Mutations in an antibody Fv directed at a Limosilactobacillus fermentum transposase

The surface that the antibody covers is largely helical, bordered by strand and loop residues, and mixes aromatic and aliphatic side chains with several acidic ones. It belongs to a transposase from Limosilactobacillus fermentum, of which the sequence used here may be a single domain.

Target: RFHIVSMLTQAFNQVRVAVMKQFDPNTREYRALKNSWRLYLLKSTSLNYTKEYYDRHLRQKVTMAERVGIGLDLDPQLAAGYELLQGAMTAL

Starting Fv: VH: EVQLQQSGAELVRPGALVKLSCKASGFTFGIHAIHWVKQRPEQGLEWIGRIIPEVGNTIYDPKFQGKASITADTSSNTAYLQLSSLTSEDTAVYYCARTRFLLGPGTLDYWGQGTSVTVSS VL: DIQMTQSPASLSVSVGETVTITCRASENIDDYLAWYQQKQGKSPQLLVYAASNLADGVPSRFSGSGSGTQYSLKINSLQSEDFGNYYCQHGYSSSPLTFGGGTKLEIK

Numbering is sequential along each chain. Antibody residues are labelled heavy or light, and all others belong to the target. Every structure and every effect on binding is computed, resting on how a structure prediction model rates the interface, and none is measured. Each variant is built on and compared with the working design, initially the starting Fv.

1. Heavy Ile31Ser and His32Ile alter neighbours in CDR-H1. The isoleucine lies against Tyr49 and Val68, and the histidine hydrogen-bonds to Asp73. The pair is predicted to be deleterious and is dropped. No reliable binding mode emerges. Serine offers little nonpolar surface and isoleucine has no side-chain hydrogen-bond donor, so either mutation could be responsible.

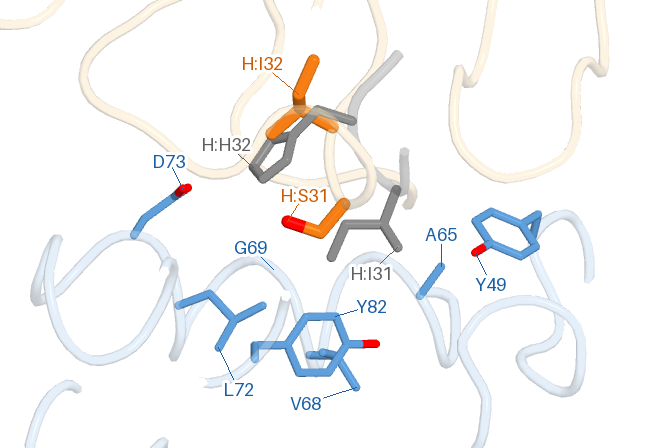
Heavy Ile31Ser and His32Ile overlaid on the earlier pose near Tyr49, Val68 and Asp73, with old side chains gray, new ones orange and target residues blue. Here and below, any dashes link polar atoms that lie close in one sampled model; the text counts only contacts that most of the models share.

2. In CDR-H2, heavy Ile52Val and Val55Trp change two residues that both rest on Tyr49. This variant is inferior by the score and is set aside. Its placement on the target is uncertain. Shortening one side chain while greatly enlarging the other may spoil the fit around the tyrosine ring.

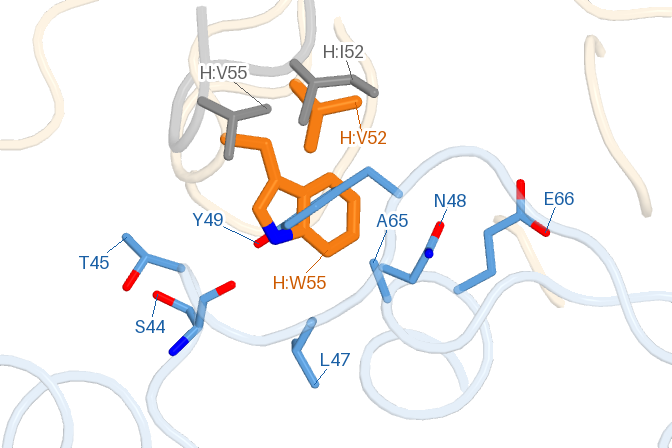
Heavy Ile52Val and Val55Trp overlaid on the earlier pose around Tyr49.

3. Heavy Ile31Thr, at the contact with Tyr49 and Val68, is combined with heavy Phe101Tyr in CDR-H3. The phenylalanine covers Glu66, Gly69 and Ile70, and its backbone hydrogen-bonds to Gln60. The result is a predicted loss, leaving the working design unchanged. Each mutation brings a hydroxyl into a packed contact, which may be costly, but the modelled complex is too uncertain to show this.

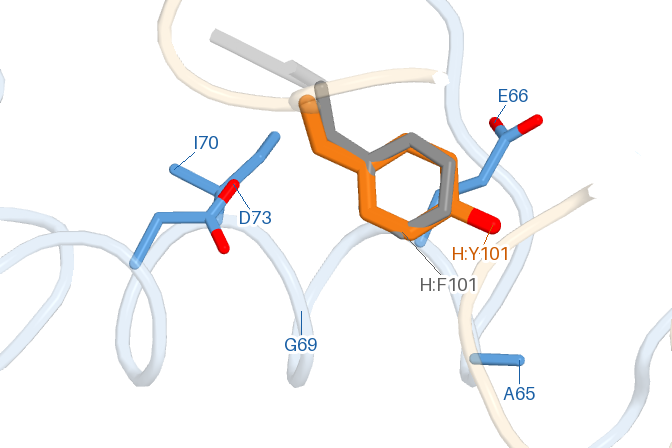
Heavy Phe101Tyr beside Glu66, Gly69 and Ile70.

4. Heavy Ile31Phe puts a ring at the same CDR-H1 position, while heavy Glu54Val replaces a residue that hydrogen-bonds to Ser44 and contacts Thr45 and Tyr49. The variant is expected to be a weaker binder and is not kept. It has no dependable docked structure. Crowding by the ring and loss of the hydrogen bond are both plausible causes.

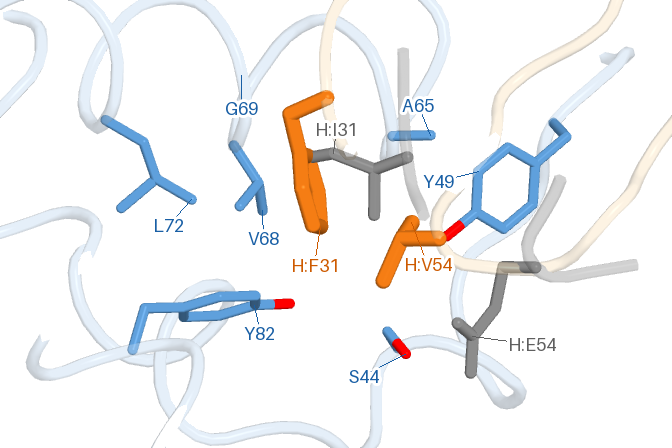
Heavy Ile31Phe and Glu54Val with Ser44, Tyr49 and Val68.

5. Heavy Ile52Thr and Leu102Thr replace aliphatic residues, the first touching Tyr49 and the second Glu29 and Ile70. They are predicted to be deleterious together, and neither is retained. The complex is again poorly defined. Threonine is smaller and more polar, and probably covers one or both patches less well.

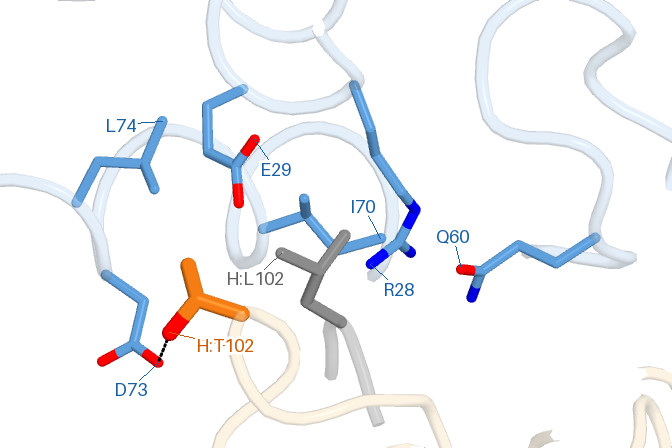
Heavy Leu102Thr near Arg28, Glu29 and Ile70.

6. Heavy Ile52Val alone removes one carbon from a side chain touching Tyr49. A predicted loss follows, and isoleucine stays. The Fv cannot be placed with confidence. This mutation could therefore account for the outcome of variant 2 without any harm from the tryptophan.

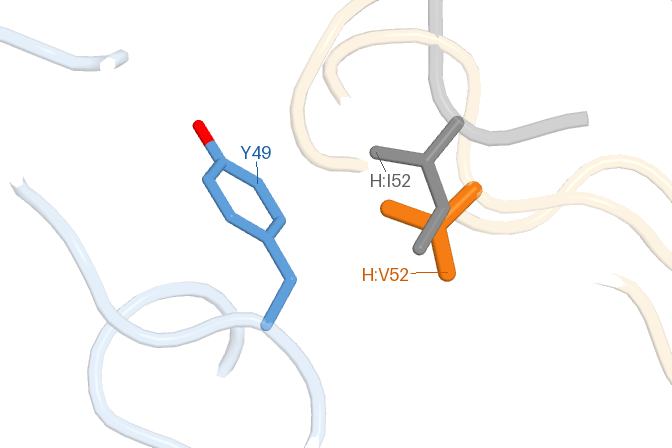
Heavy Ile52Val next to Tyr49.

7. Heavy Ile52Ala trims the same side chain to a methyl group. It is predicted to be beneficial, and this variant becomes the working design. Alanine still reaches Tyr49, and heavy Ile31 gains a contact with Tyr82, perhaps because the loops settle differently. Size alone cannot explain why alanine ranks above isoleucine and valine below it.

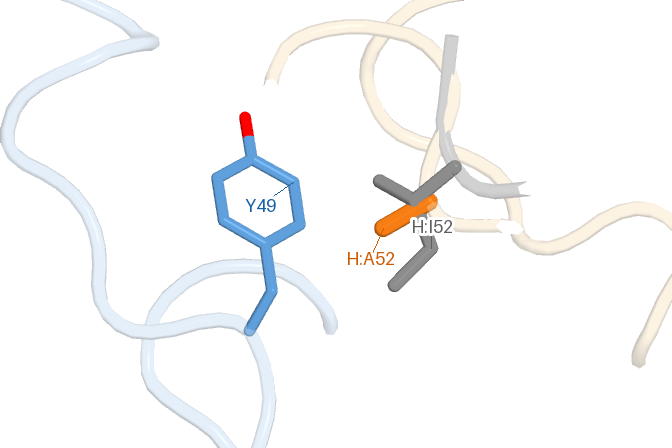
Heavy Ile52Ala next to Tyr49.

8. Heavy Phe27Tyr changes a residue that grazes Glu83, and heavy Arg98Asn replaces the salt-bridge partner of Asp73. By the score the variant is inferior, and it is discarded. Neither new residue keeps a stable contact with the target, although heavy Arg100 now leans against Asp73. The missing salt bridge is the likelier cause, though the mutations are not examined separately.

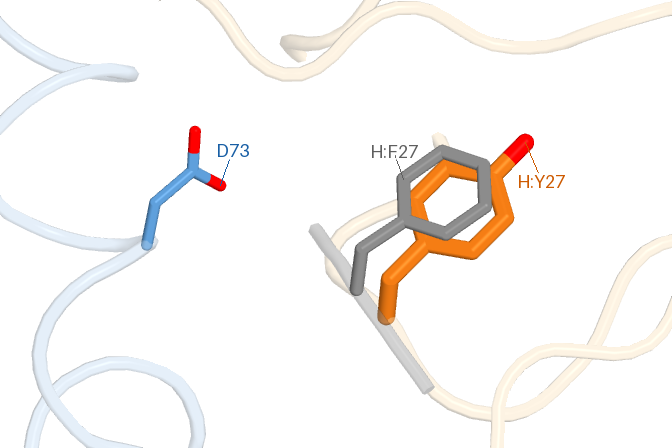
Heavy Phe27Tyr, with Asp73 drawn on the target.

9. Heavy Ala52Ile restores the original residue against Tyr49, and heavy Asp109Gly changes a CDR-H3 position with no persistent target contact. The predicted gain is large, and both mutations enter the working design. Isoleucine contacts Tyr49 and glycine remains off the interface, while heavy Thr28 gains a hydrogen bond to Glu83 and light Tyr32 meets Lys61. Since only Asp109Gly distinguishes this variant from the starting Fv, the advance over the start belongs to that mutation. Its effect is presumably indirect, through freeing the base of the loop or removing a negative charge.

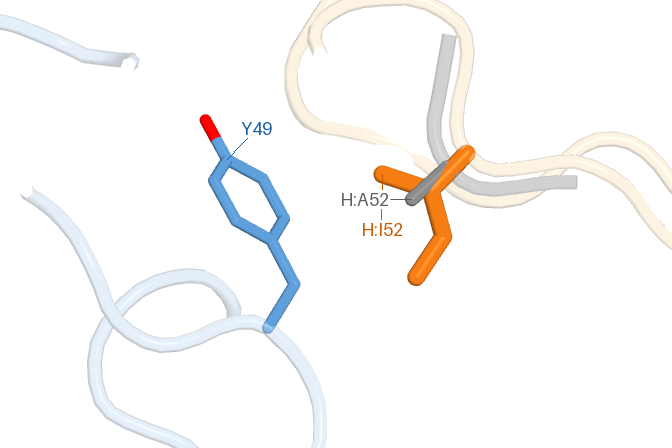
Heavy Ala52Ile next to Tyr49.

10. Heavy Phe101Asp removes the ring lying over Glu66, Gly69 and Ile70, and light Tyr92Thr, in CDR-L3, replaces a residue that brushes Lys61. The variant is expected to be a stronger binder and takes over as the working design. The aspartate keeps the backbone hydrogen bond to Gln60 and contacts Ile70 and Glu66, despite sharing the latter's charge. The threonine just reaches Glu52, and neighbouring light Ser93 gains packing and a backbone hydrogen bond with Glu52, plus a hydrogen bond to Glu66. This polar network may explain the gain, but neither mutation can be credited alone.

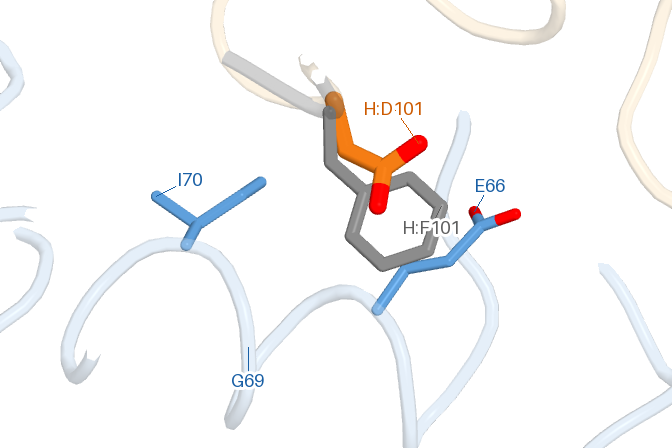
Heavy Phe101Asp beside Glu66, Gly69 and Ile70.

11. Heavy Asp101Ser takes the negative charge away from a residue touching Glu66 and Ile70. The mutation is predicted to be neutral, so aspartate remains. Serine preserves both contacts and the backbone hydrogen bond to Gln60. The carboxylate thus appears neither necessary nor especially costly.

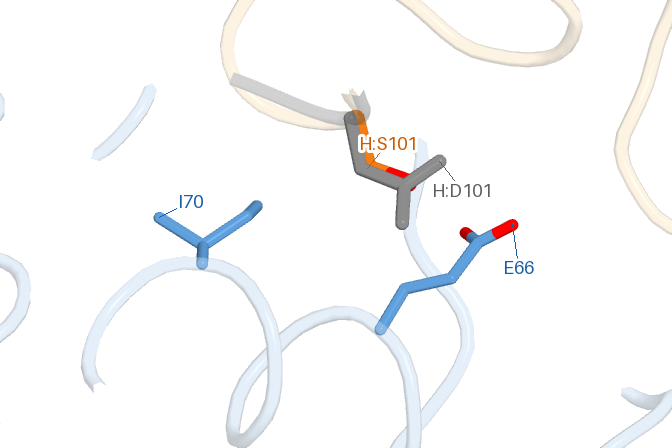
Heavy Asp101Ser beside Glu66 and Ile70.

12. Heavy Pro105Asp alters a CDR-H3 residue in marginal contact with Gln60 and Lys61, and light Thr92Ser alters one at the edge of Glu52. Together they bring a large predicted loss and are rejected. No trustworthy complex is obtained. Proline may hold the loop in shape, although a contribution from the light-chain mutation cannot be excluded.

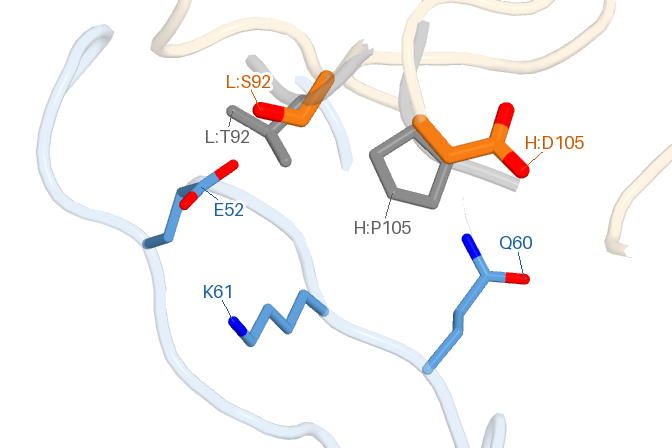
Heavy Pro105Asp and light Thr92Ser overlaid on the earlier pose near Glu52, Gln60 and Lys61.

13. Heavy Gly104Leu adds a side chain where CDR-H3 skims Gln60. The variant is expected to be a much weaker binder, and glycine is kept. The binding mode becomes uncertain. Leucine may lack room here, or the loop may need backbone angles that only glycine readily adopts.

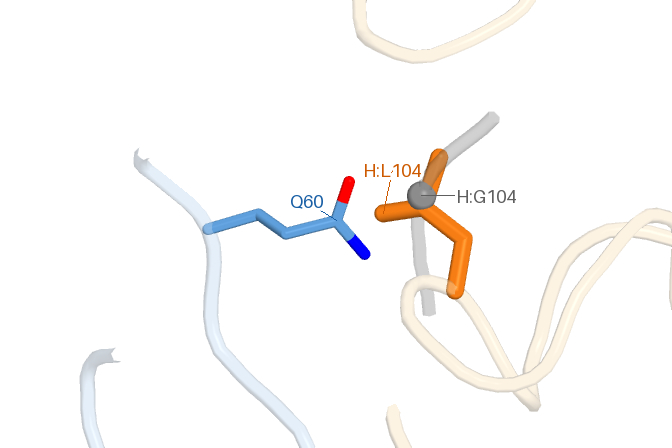
Heavy Gly104Leu overlaid on the earlier pose near Gln60.

14. Heavy Phe27Glu and Leu103Val change residues in slight contact with Glu83 and Gln60, respectively. The variant is inferior by the score and goes no further. The glutamate lies against Ala79 and Ala80, while valine keeps the faint contact with Gln60. Heavy Ile31 gains Ala65 and heavy Thr28 gains Ala79, but the threonine loses both its contact with Tyr82 and its hydrogen bond to Glu83. CDR-H1 seems to shift to a poorer position.

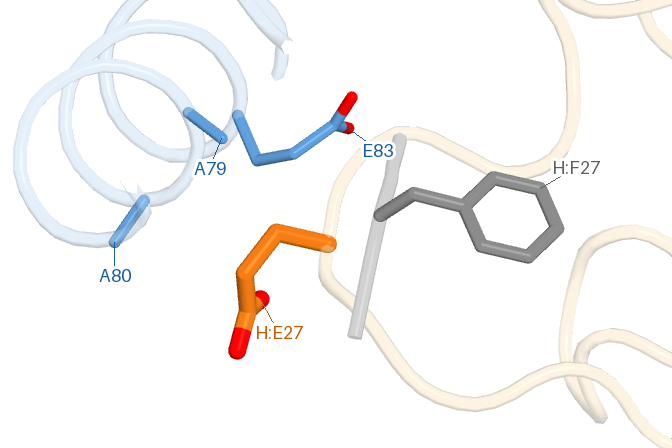
Heavy Phe27Glu near Ala79, Ala80 and Glu83, with the earlier binder overlaid on the new pose.

15. Heavy Thr28Ser removes a methyl group from a residue that contacts Leu72 and Tyr82 and hydrogen-bonds to Glu83. Heavy Leu102Tyr enlarges one that contacts Arg28, Glu29 and Ile70, with a backbone hydrogen bond to Arg28. The combination is predicted to be deleterious and is not adopted. Tyrosine keeps those interactions and adds a hydrogen bond to Glu29, and heavy Ile31 gains Tyr82. Serine retains Glu83 but loses Leu72 and Tyr82, a loss of packing that may outweigh the additions.

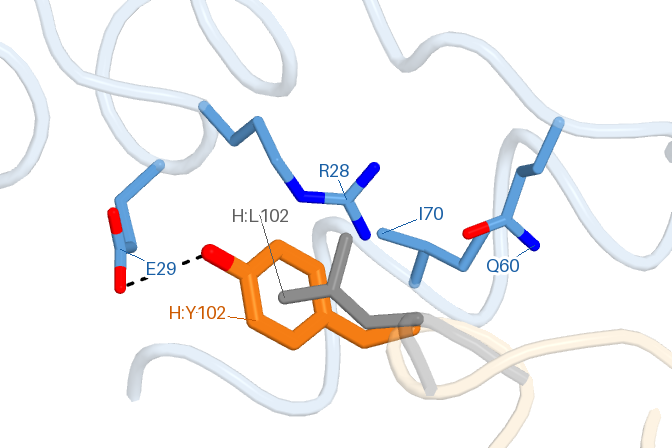
Heavy Leu102Tyr near Arg28, Glu29 and Ile70.

The best design is variant 10, carrying heavy Phe101Asp, heavy Asp109Gly and light Tyr92Thr. It is far superior to the starting Fv by the score, and its interface is predicted with confidence.

Final Fv: VH: EVQLQQSGAELVRPGALVKLSCKASGFTFGIHAIHWVKQRPEQGLEWIGRIIPEVGNTIYDPKFQGKASITADTSSNTAYLQLSSLTSEDTAVYYCARTRDLLGPGTLGYWGQGTSVTVSS VL: DIQMTQSPASLSVSVGETVTITCRASENIDDYLAWYQQKQGKSPQLLVYAASNLADGVPSRFSGSGSGTQYSLKINSLQSEDFGNYYCQHGTSSSPLTFGGGTKLEIK

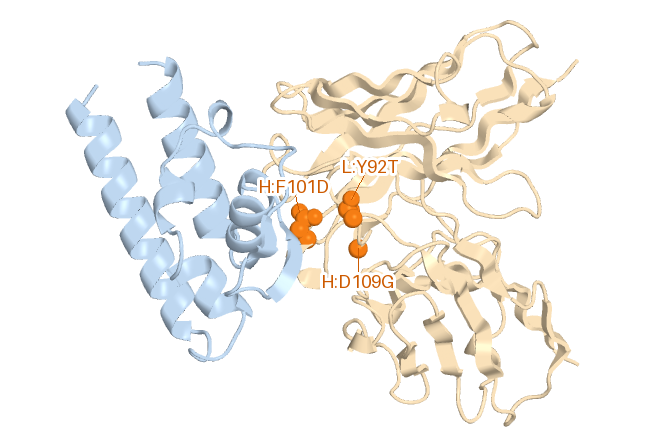
The final complex, with the target pale blue, the binder pale orange and side chains that differ from the start shown as orange spheres.

On this target, the predictions favor aliphatic cover for the exposed nonpolar residues: heavy Ile31, Ile52 and Val55 around Tyr49, and heavy Leu102 on Ile70. They favor polar partners alongside, with heavy Thr28 reaching Glu83 while covering Leu72 and Tyr82, heavy Glu54 at Ser44, heavy Arg98 at Asp73, light Tyr32 at Lys61, and light Ser93 between Glu52 and Glu66. Much of this rests on modelled contacts and paired mutations, so individual requirements remain tentative. Heavy position 101 bonds to Gln60 through its backbone and accepts aspartate or serine about equally. Away from direct contact, glycine is preferred to aspartate at heavy position 109. The clearest mutations to avoid are leucine at heavy 104 and valine at heavy 52, although alanine is accepted at the latter. On the weaker evidence of paired mutations, the predictions also favor leaving heavy Phe27, Ile31 and Pro105 in place and keeping the salt bridge to Asp73.